# Reshaping a minibinder against a cyanobacterial mobile element protein

An aspartate sits at the end of a helix, its negative charge right beside a hydrophobic patch. It belongs to our target, a mobile element protein from Cyanophyceae, and we approach it with a 74-residue helical minibinder.

The target sequence: MPIKNFLSLEEKHYLQNALKKEDRAEVRERILIFLLENDGKNYQEIADFLGCSTRTVAYWAVHGNPNNIESLQNESRKGNYHKATPEYRKLLLKVVDIEPSAFGYEFGRWTGKRLSEHLEKETGIKLSKSQIQRILKKINMSILGQNIV

The starting binder: MLEEIERLLEEFEIILLYLLGMLMPLRREIRKNPNDEGAREAYRVIRRTRKRVFRIYERIVDMYRKEKRREEAQ

Structure prediction before any mutation:
Amino acid sequence: MPIKNFLSLEEKHYLQNALKKEDRAEVRERILIFLLENDGKNYQEIADFLGCSTRTVAYWAVHGNPNNIESLQNESRKGNYHKATPEYRKLLLKVVDIEPSAFGYEFGRWTGKRLSEHLEKETGIKLSKSQIQRILKKINMSILGQNIV
Amino acid sequence: MLEEIERLLEEFEIILLYLLGMLMPLRREIRKNPNDEGAREAYRVIRRTRKRVFRIYERIVDMYRKEKRREEAQ
Repeated sequence: MPIKNFLSLEEKHYLQNALKKEDRAEVRERILIFLLENDGKNYQEIADFLGCSTRTVAYWAVHGNPNNIESLQNESRKGNYHKATPEYRKLLLKVVDIEPSAFGYEFGRWTGKRLSEHLEKETGIKLSKSQIQRILKKINMSILGQNIV
Repeated sequence: MLEEIERLLEEFEIILLYLLGMLMPLRREIRKNPNDEGAREAYRVIRRTRKRVFRIYERIVDMYRKEKRREEAQ
């Protein structure tokens, strides 16, 4: 059963203002999930209105934070270090500078896949190899064009 | 605020990757020619510099964590 008026007035105001300013379509949709649920709509009614599955509605209603619109974006679709925490990025920058053999691996160099797998074991956080490569190449590419000897 | 700290983190990350890009070719050169004293000296200086920058970066990561906790406590 949906719980009508579960948002505080401050939370509702925050989401309504965020909706006015938000350009990311998926974030706007997820803001609407909270506002519609707050108005007493059940998950099926919300899903029908938005044109998505009830599973999607339930996921965001349970796991989204209505006090933080950045929690409402798709982390896998972001594909760069805005998704990764500063703690994750710190570990990535430390690990990439260490030989793989120091961690007991038999391979001789890092790849995006190998870094992704290693960091998942260390942190429990999964970024794809493409996301790792994009972080390292995006920053490194501007430097690489000037600093390769 | 978190936005300002995040911007500082990103700038230092660029610097750390830049220094890594200088170290990797030197590491390979030293491996090929262990007696190349010029390459070893350059490596040593740049390694020391990256270590100092990384310490600053670690402190900025700590600032981010503290500020995030402060904002979440409100």

Every structure here is computed, and every change in binding is a prediction rather than a measurement.

The aspartate is the target's Asp97, and the binder's Arg27, Arg47 and Arg50 converge on it. The binder's first helix lies against the target's Leu93, Val96, Leu136 and Ile139, while its second runs past Pro86, Lys90 and Lys94.

Each step modifies the best design so far, which we call the reference. Substitutions are always in the binder, and residues numbered above 74 are always the target's.

## Lysine in place of Glu10, glutamate in place of Leu16, histidine in place of Arg47, leucine in place of Glu58

This variant is thought to be far less able to bind, and it finds no reliable pose. In the reference, Arg47 pairs with Asp97 and Glu58 with Lys94. Losing those salt bridges may explain the drop, though the substitutions cannot be separated.

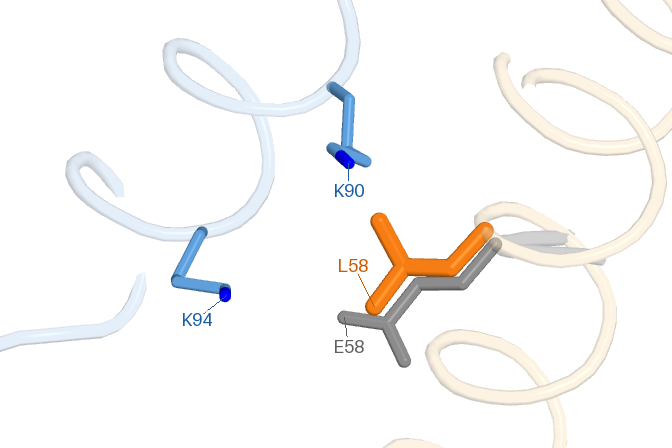
Leucine in place of Glu58 near the target's Lys90 and Lys94, with the old side chain gray, the new one orange and target residues blue. Here and below, any dashes link polar atoms that lie close in one sampled model; the description keeps to bonds found in a majority of the models.

## Glutamine in place of Gly21, phenylalanine in place of Tyr57

We expect this variant to associate about as readily as the reference, which stays. The pose shifts and Gln21 grazes Ile139. Phe57 lies against Lys90 and Leu93 just as tyrosine does, so the hydroxyl appears dispensable.

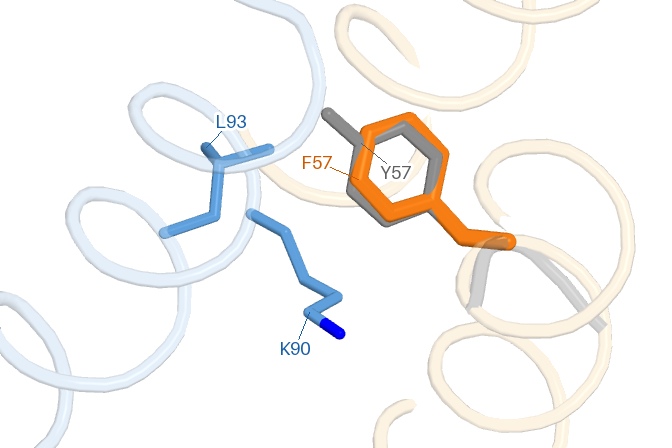
Phenylalanine in place of Tyr57, with the target's Lys90 and Leu93.

## Alanine in place of Glu13, isoleucine in place of Arg47, lysine in place of Arg50, phenylalanine in place of Tyr57

Together these greatly weaken predicted binding, leaving no dependable complex. Alanine cannot reproduce Glu13's salt bridge to Arg89, nor isoleucine Arg47's to Asp97. Having just seen Phe57 tolerated, we suspect the other substitutions.

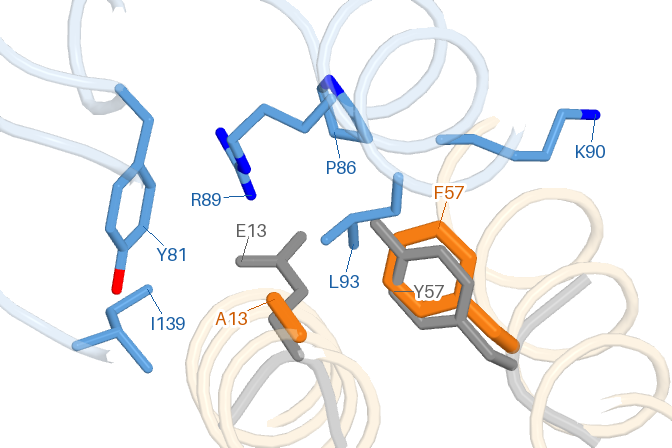
Phenylalanine in place of Tyr57 and alanine in place of Glu13, near the target's Arg89, Lys90 and Leu93.

## Aspartate in place of Glu10, threonine in place of Ile14

The model says the interface is about as strong as before, so we keep the reference. Asp10 gains a salt bridge to Lys138, while the binder's Glu6 loses one to Arg89, perhaps an even trade. Thr14 preserves isoleucine's contact with Ile139.

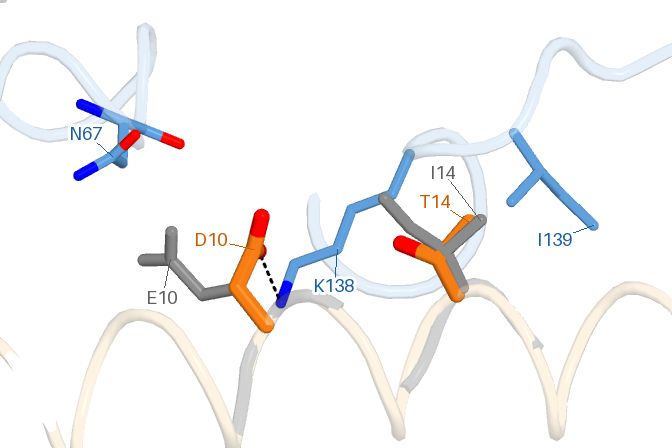
Threonine in place of Ile14 and aspartate in place of Glu10, with the target's Lys138 and Ile139.

## Histidine in place of Arg47, valine in place of Arg50

This pair is thought to leave the binder much less able to bind, with no trustworthy pose. Both arginines pair with Asp97 in the reference, and Arg50 also hydrogen-bonds to the backbone of Leu93. Shorter, largely uncharged replacements probably leave the aspartate poorly partnered.

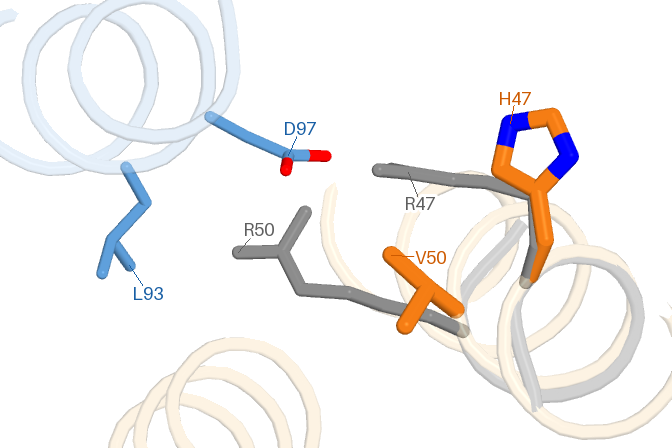
Histidine in place of Arg47 and valine in place of Arg50, near the target's Leu93 and Asp97.

## Isoleucine in place of Leu9, alanine in place of Glu10, alanine in place of Leu20, tyrosine in place of Phe54

Predicted association falls sharply, and the binder's placement becomes uncertain. Leu20 normally covers Val96 and Asp97, a span alanine is probably too short for. The substitutions at Leu9, against Pro86, and Phe54, against Lys90, Leu93 and Lys94, may also contribute.

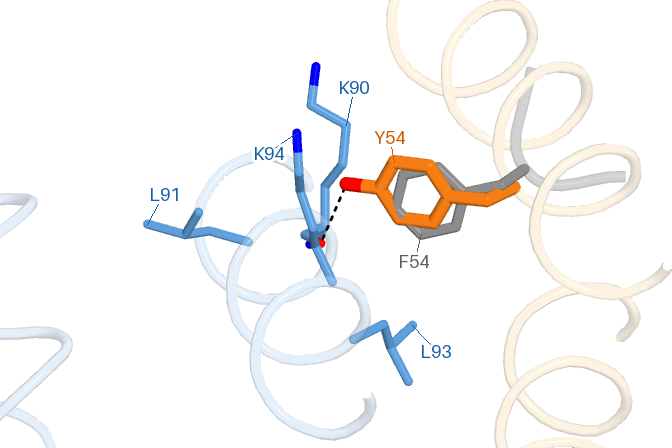
Tyrosine in place of Phe54, with the target's Lys90, Leu93 and Lys94.

## Proline in place of Leu20, alanine in place of Phe54

These substitutions severely weaken computed binding, and no convincing pose emerges. Both remove hydrophobic bulk from the target's helix around Leu93 and Val96, and proline may also distort the binder's first helix.

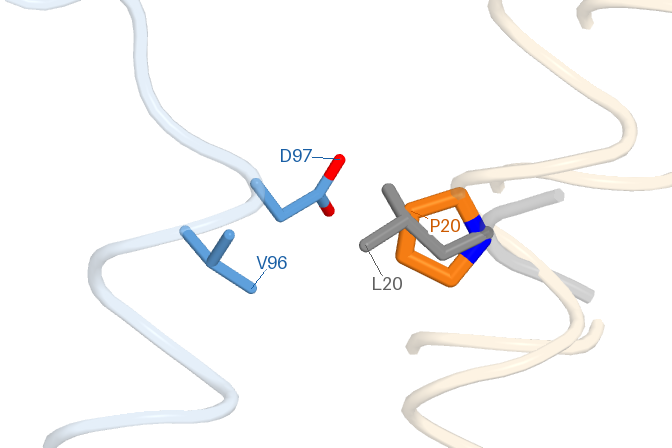
Proline in place of Leu20, near the target's Val96 and Asp97.

## Threonine in place of Glu11, histidine in place of Leu23, glutamate in place of Tyr43, methionine in place of Phe54

The model says this set strengthens the interface, and it becomes the reference. Leu23 has no lasting contact, whereas His23 leans against Asp97 and hydrogen-bonds to it. Flexible Met54 keeps contact with Leu93 and Lys94, while Thr11 and Glu43 stay clear of the target. His23 is a plausible contributor, though nothing isolates it. Notice that Arg47's salt bridge disappears, so that link seems expendable here.

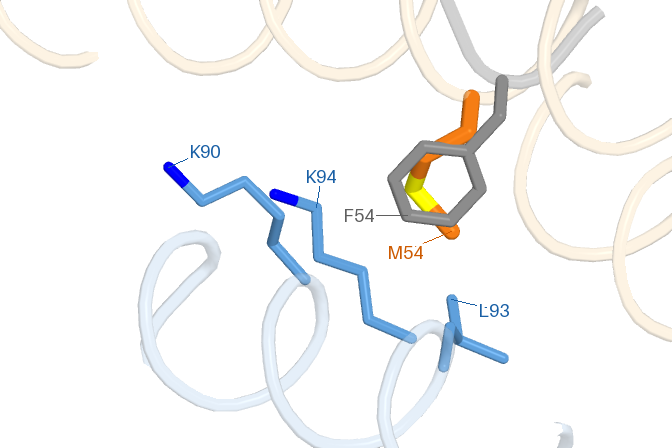
Methionine in place of Phe54, with the target's Lys90, Leu93 and Lys94.

## Aspartate in place of Glu10, phenylalanine in place of Leu16, alanine in place of Pro25, aspartate in place of Glu58

We expect this variant to be far less able to bind, and its pose is unresolved. Glu10, Leu16 and Pro25 only brush the target, but Glu58 lies along Lys90 and pairs with Lys94. Aspartate keeps the charge and may lack the reach, although bulky Phe16 could also interfere.

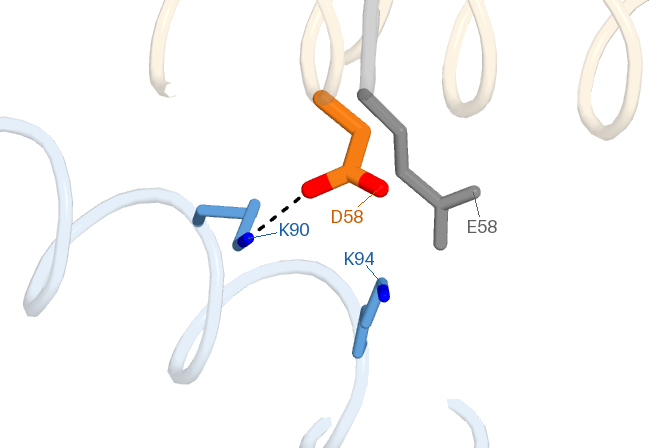
Aspartate in place of Glu58, near the target's Lys90 and Lys94.

## Tyrosine in place of Met24, lysine in place of Arg27, tyrosine in place of Met54, phenylalanine in place of Val61

This variant is predicted to associate much less readily. Lys27 still pairs with Glu99, Phe61 retains valine's partners, and Tyr24 and Tyr54 gain hydrogen bonds to the backbones of Val96 and Lys90. But position 54 loses Leu93, Leu9 leaves Pro86, His23 loses its packing against Asp97, and Arg31 releases Glu99. The added rings may unseat the binder.

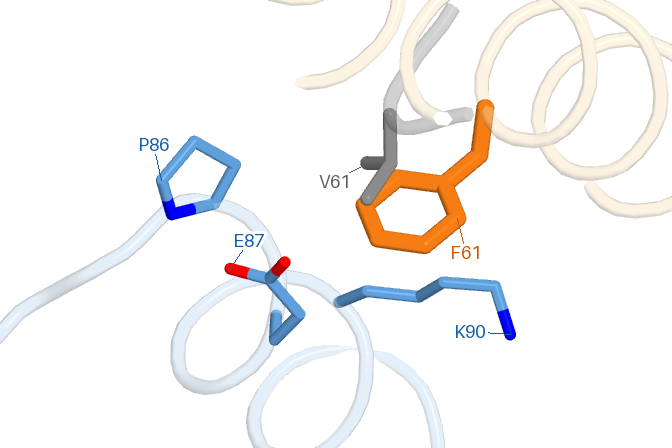
Phenylalanine in place of Val61, with the target's Pro86, Glu87 and Lys90.

## Serine in place of Met1, glutamine in place of Gly21

This pair strengthens predicted binding, and we carry both forward. Ser1 makes no lasting contact, and Gln21 only skims Ile139, Asn140 and Ile143. Glutamine suits a helix better than glycine, but it brings no gain when paired earlier with Phe57, so the cause is unclear.

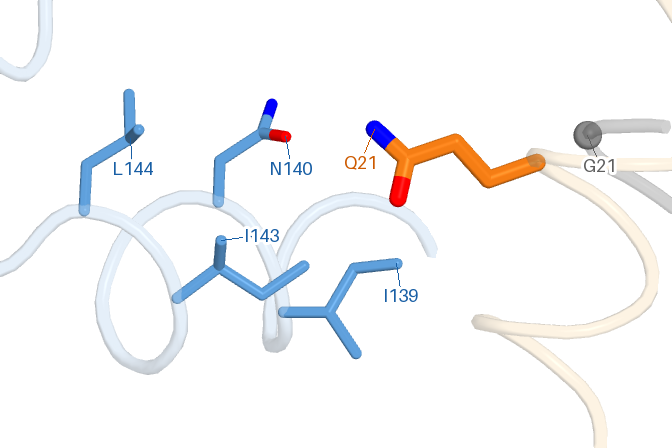
Glutamine in place of Gly21, with the target's Ile139, Asn140 and Ile143.

## Methionine in place of Tyr18, arginine in place of Leu20, leucine in place of Gln21, histidine in place of Arg50

The model says the interface is far weaker, with no credible pose. Arg20 puts a charge where leucine meets Val96, and His50 probably cannot sustain arginine's salt bridge to Asp97. Either could be responsible.

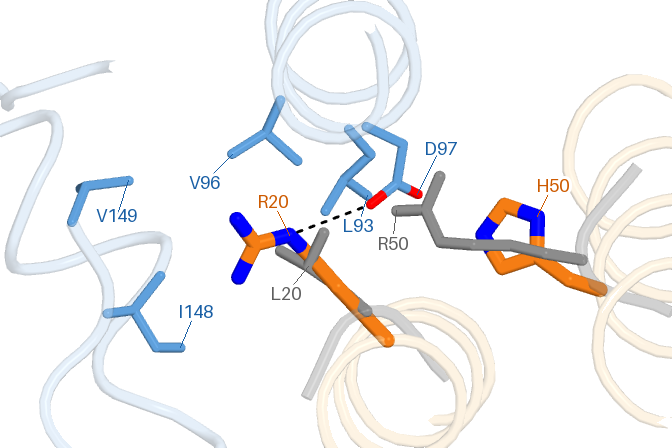
Arginine in place of Leu20 and histidine in place of Arg50, near the target's Leu93, Val96 and Asp97.

## Arginine in place of Glu13, glutamate in place of Arg50, leucine in place of Tyr64, serine in place of Arg65

This binder is thought to be much less able to bind, and it cannot be placed reliably. Glu13 now bridges Arg89 and Lys138 in the reference, so arginine there likely meets repulsion, as does Glu50 facing Asp97. Serine also forfeits Arg65's pairing with Glu87.

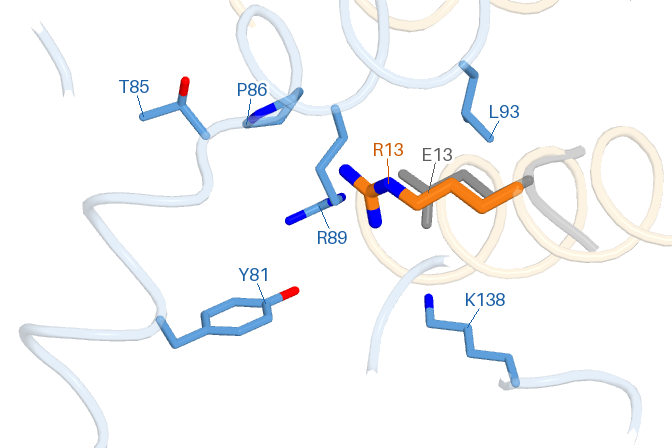
Arginine in place of Glu13, near the target's Arg89, Leu93 and Lys138.

## Valine in place of Tyr18, phenylalanine in place of Tyr57

Predicted association is about the same, and the reference stands. Val18 keeps tyrosine's contact with Ile139 but loses Ile143, while Phe57 again rests on Lys90 and Leu93. Neither position seems to need tyrosine specifically.

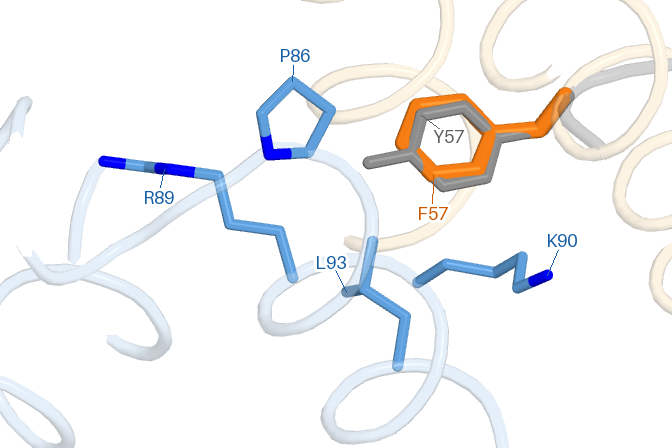
Phenylalanine in place of Tyr57, with the target's Lys90 and Leu93.

## Alanine in place of Leu20, valine in place of Glu58

This pair greatly weakens computed binding and gives no settled pose. Alanine should uncover Val96, and valine cannot pair with Lys94. Both positions figure in earlier large drops, so we cannot divide the blame.

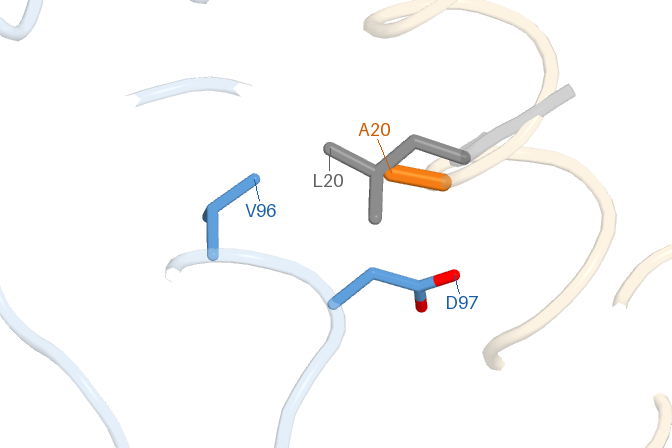
Alanine in place of Leu20, near the target's Val96 and Asp97.

## Valine in place of Tyr18, leucine in place of Met24, phenylalanine in place of Tyr57, tryptophan in place of Tyr64

The model says these strengthen the interface, giving us a new reference. Val18 and Phe57 are neutral as a pair, which points to Leu24, Trp64 or the combination. Leu24 lightly touches Val96 and Asp97, where methionine has no lasting contact. Trp64 offers Pro86 a broader ring than tyrosine, and prolines stack well on aromatic faces.

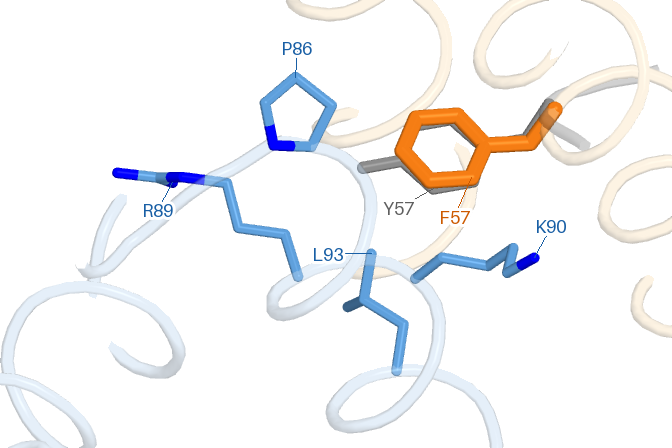
Phenylalanine in place of Tyr57, with the target's Pro86, Arg89, Lys90 and Leu93.

## Arginine in place of Glu13, glutamate in place of Leu20, asparagine in place of Phe57, aspartate in place of Glu72

We expect this variant to be far less able to bind, and its pose is undetermined. Arg13 would face Arg89 and Lys138, and Glu20 would face Asp97, both like-charge encounters. Asn57 removes the ring against Leu93, while Glu72 has no steady contact to lose.

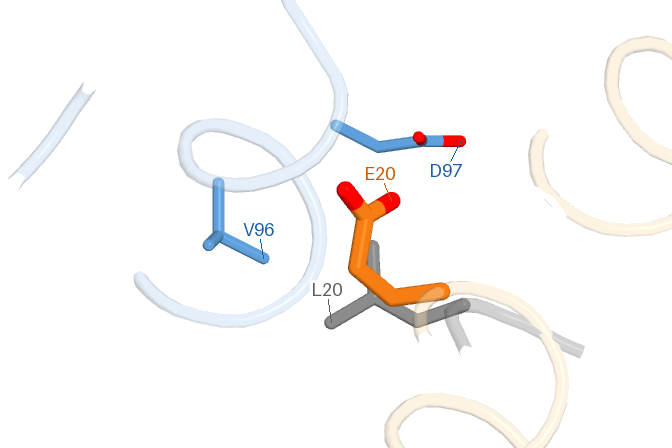
Glutamate in place of Leu20, near the target's Val96 and Asp97.

## Tyrosine in place of Gln21, lysine in place of Arg50

This variant is predicted to associate less readily than the reference. Tyr21 hydrogen-bonds to the backbone of Leu136 and meets Met141, Gln146 and Ile148, but Leu17 and Val18 lose Ile139. Lys50 keeps the salt bridge to Asp97, yet loses arginine's packing there and its hydrogen bond to Leu93. New peripheral contacts apparently do not repay central losses.

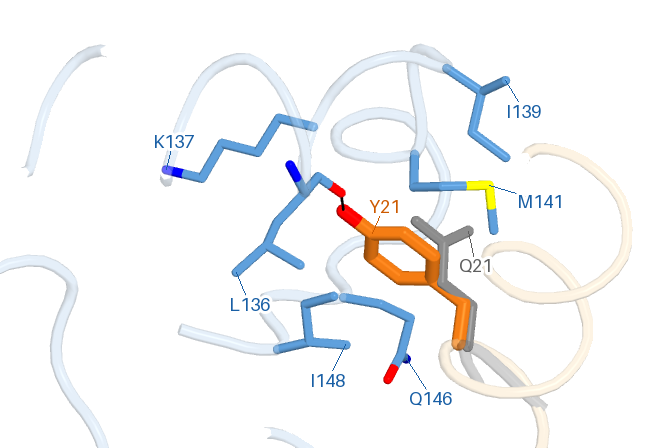
Tyrosine in place of Gln21, with the target's Leu136, Met141, Gln146 and Ile148.

## The resulting design

Our best design carries Ser1, Thr11, Val18, Gln21, His23, Leu24, Glu43, Met54, Phe57 and Trp64. Its modelled interface is confident, and its predicted binding is far better than at the start.

Its sequence: SLEEIERLLETFEIILLVLLQMHLPLRREIRKNPNDEGAREAERVIRRTRKRVMRIFERIVDMWRKEKRREEAQ

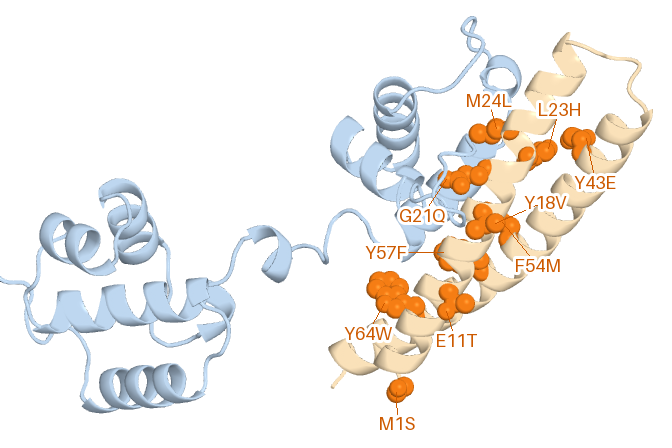
The final complex, with the target pale blue, the binder pale orange and side chains that differ from the start as orange spheres.

## What this target wants

The predictions favor a hydrophobic center: binder Leu17 against the target's Leu93, Leu136 and Ile139, Leu20 against Val96, and methionine or phenylalanine at 54 with an aromatic ring at 57 against Leu93. Val61 and an aromatic residue at 64 cover Pro86.

Around that center, they favor complementary polar groups. The target's Asp97 takes Arg50 and His23, Glu99 takes Arg27 and Arg31, and Glu87 takes Arg65. Binder Glu13 serves Arg89 and Lys138, and Glu58 serves Lys94.

Every variant that replaces Glu13, Leu20, Arg50 or Glu58 is predicted to bind less well, though always alongside other substitutions. The predictions therefore argue against reversing those charges, shortening those side chains, putting charge or proline at 20, or adding bulky rings that disturb the central packing.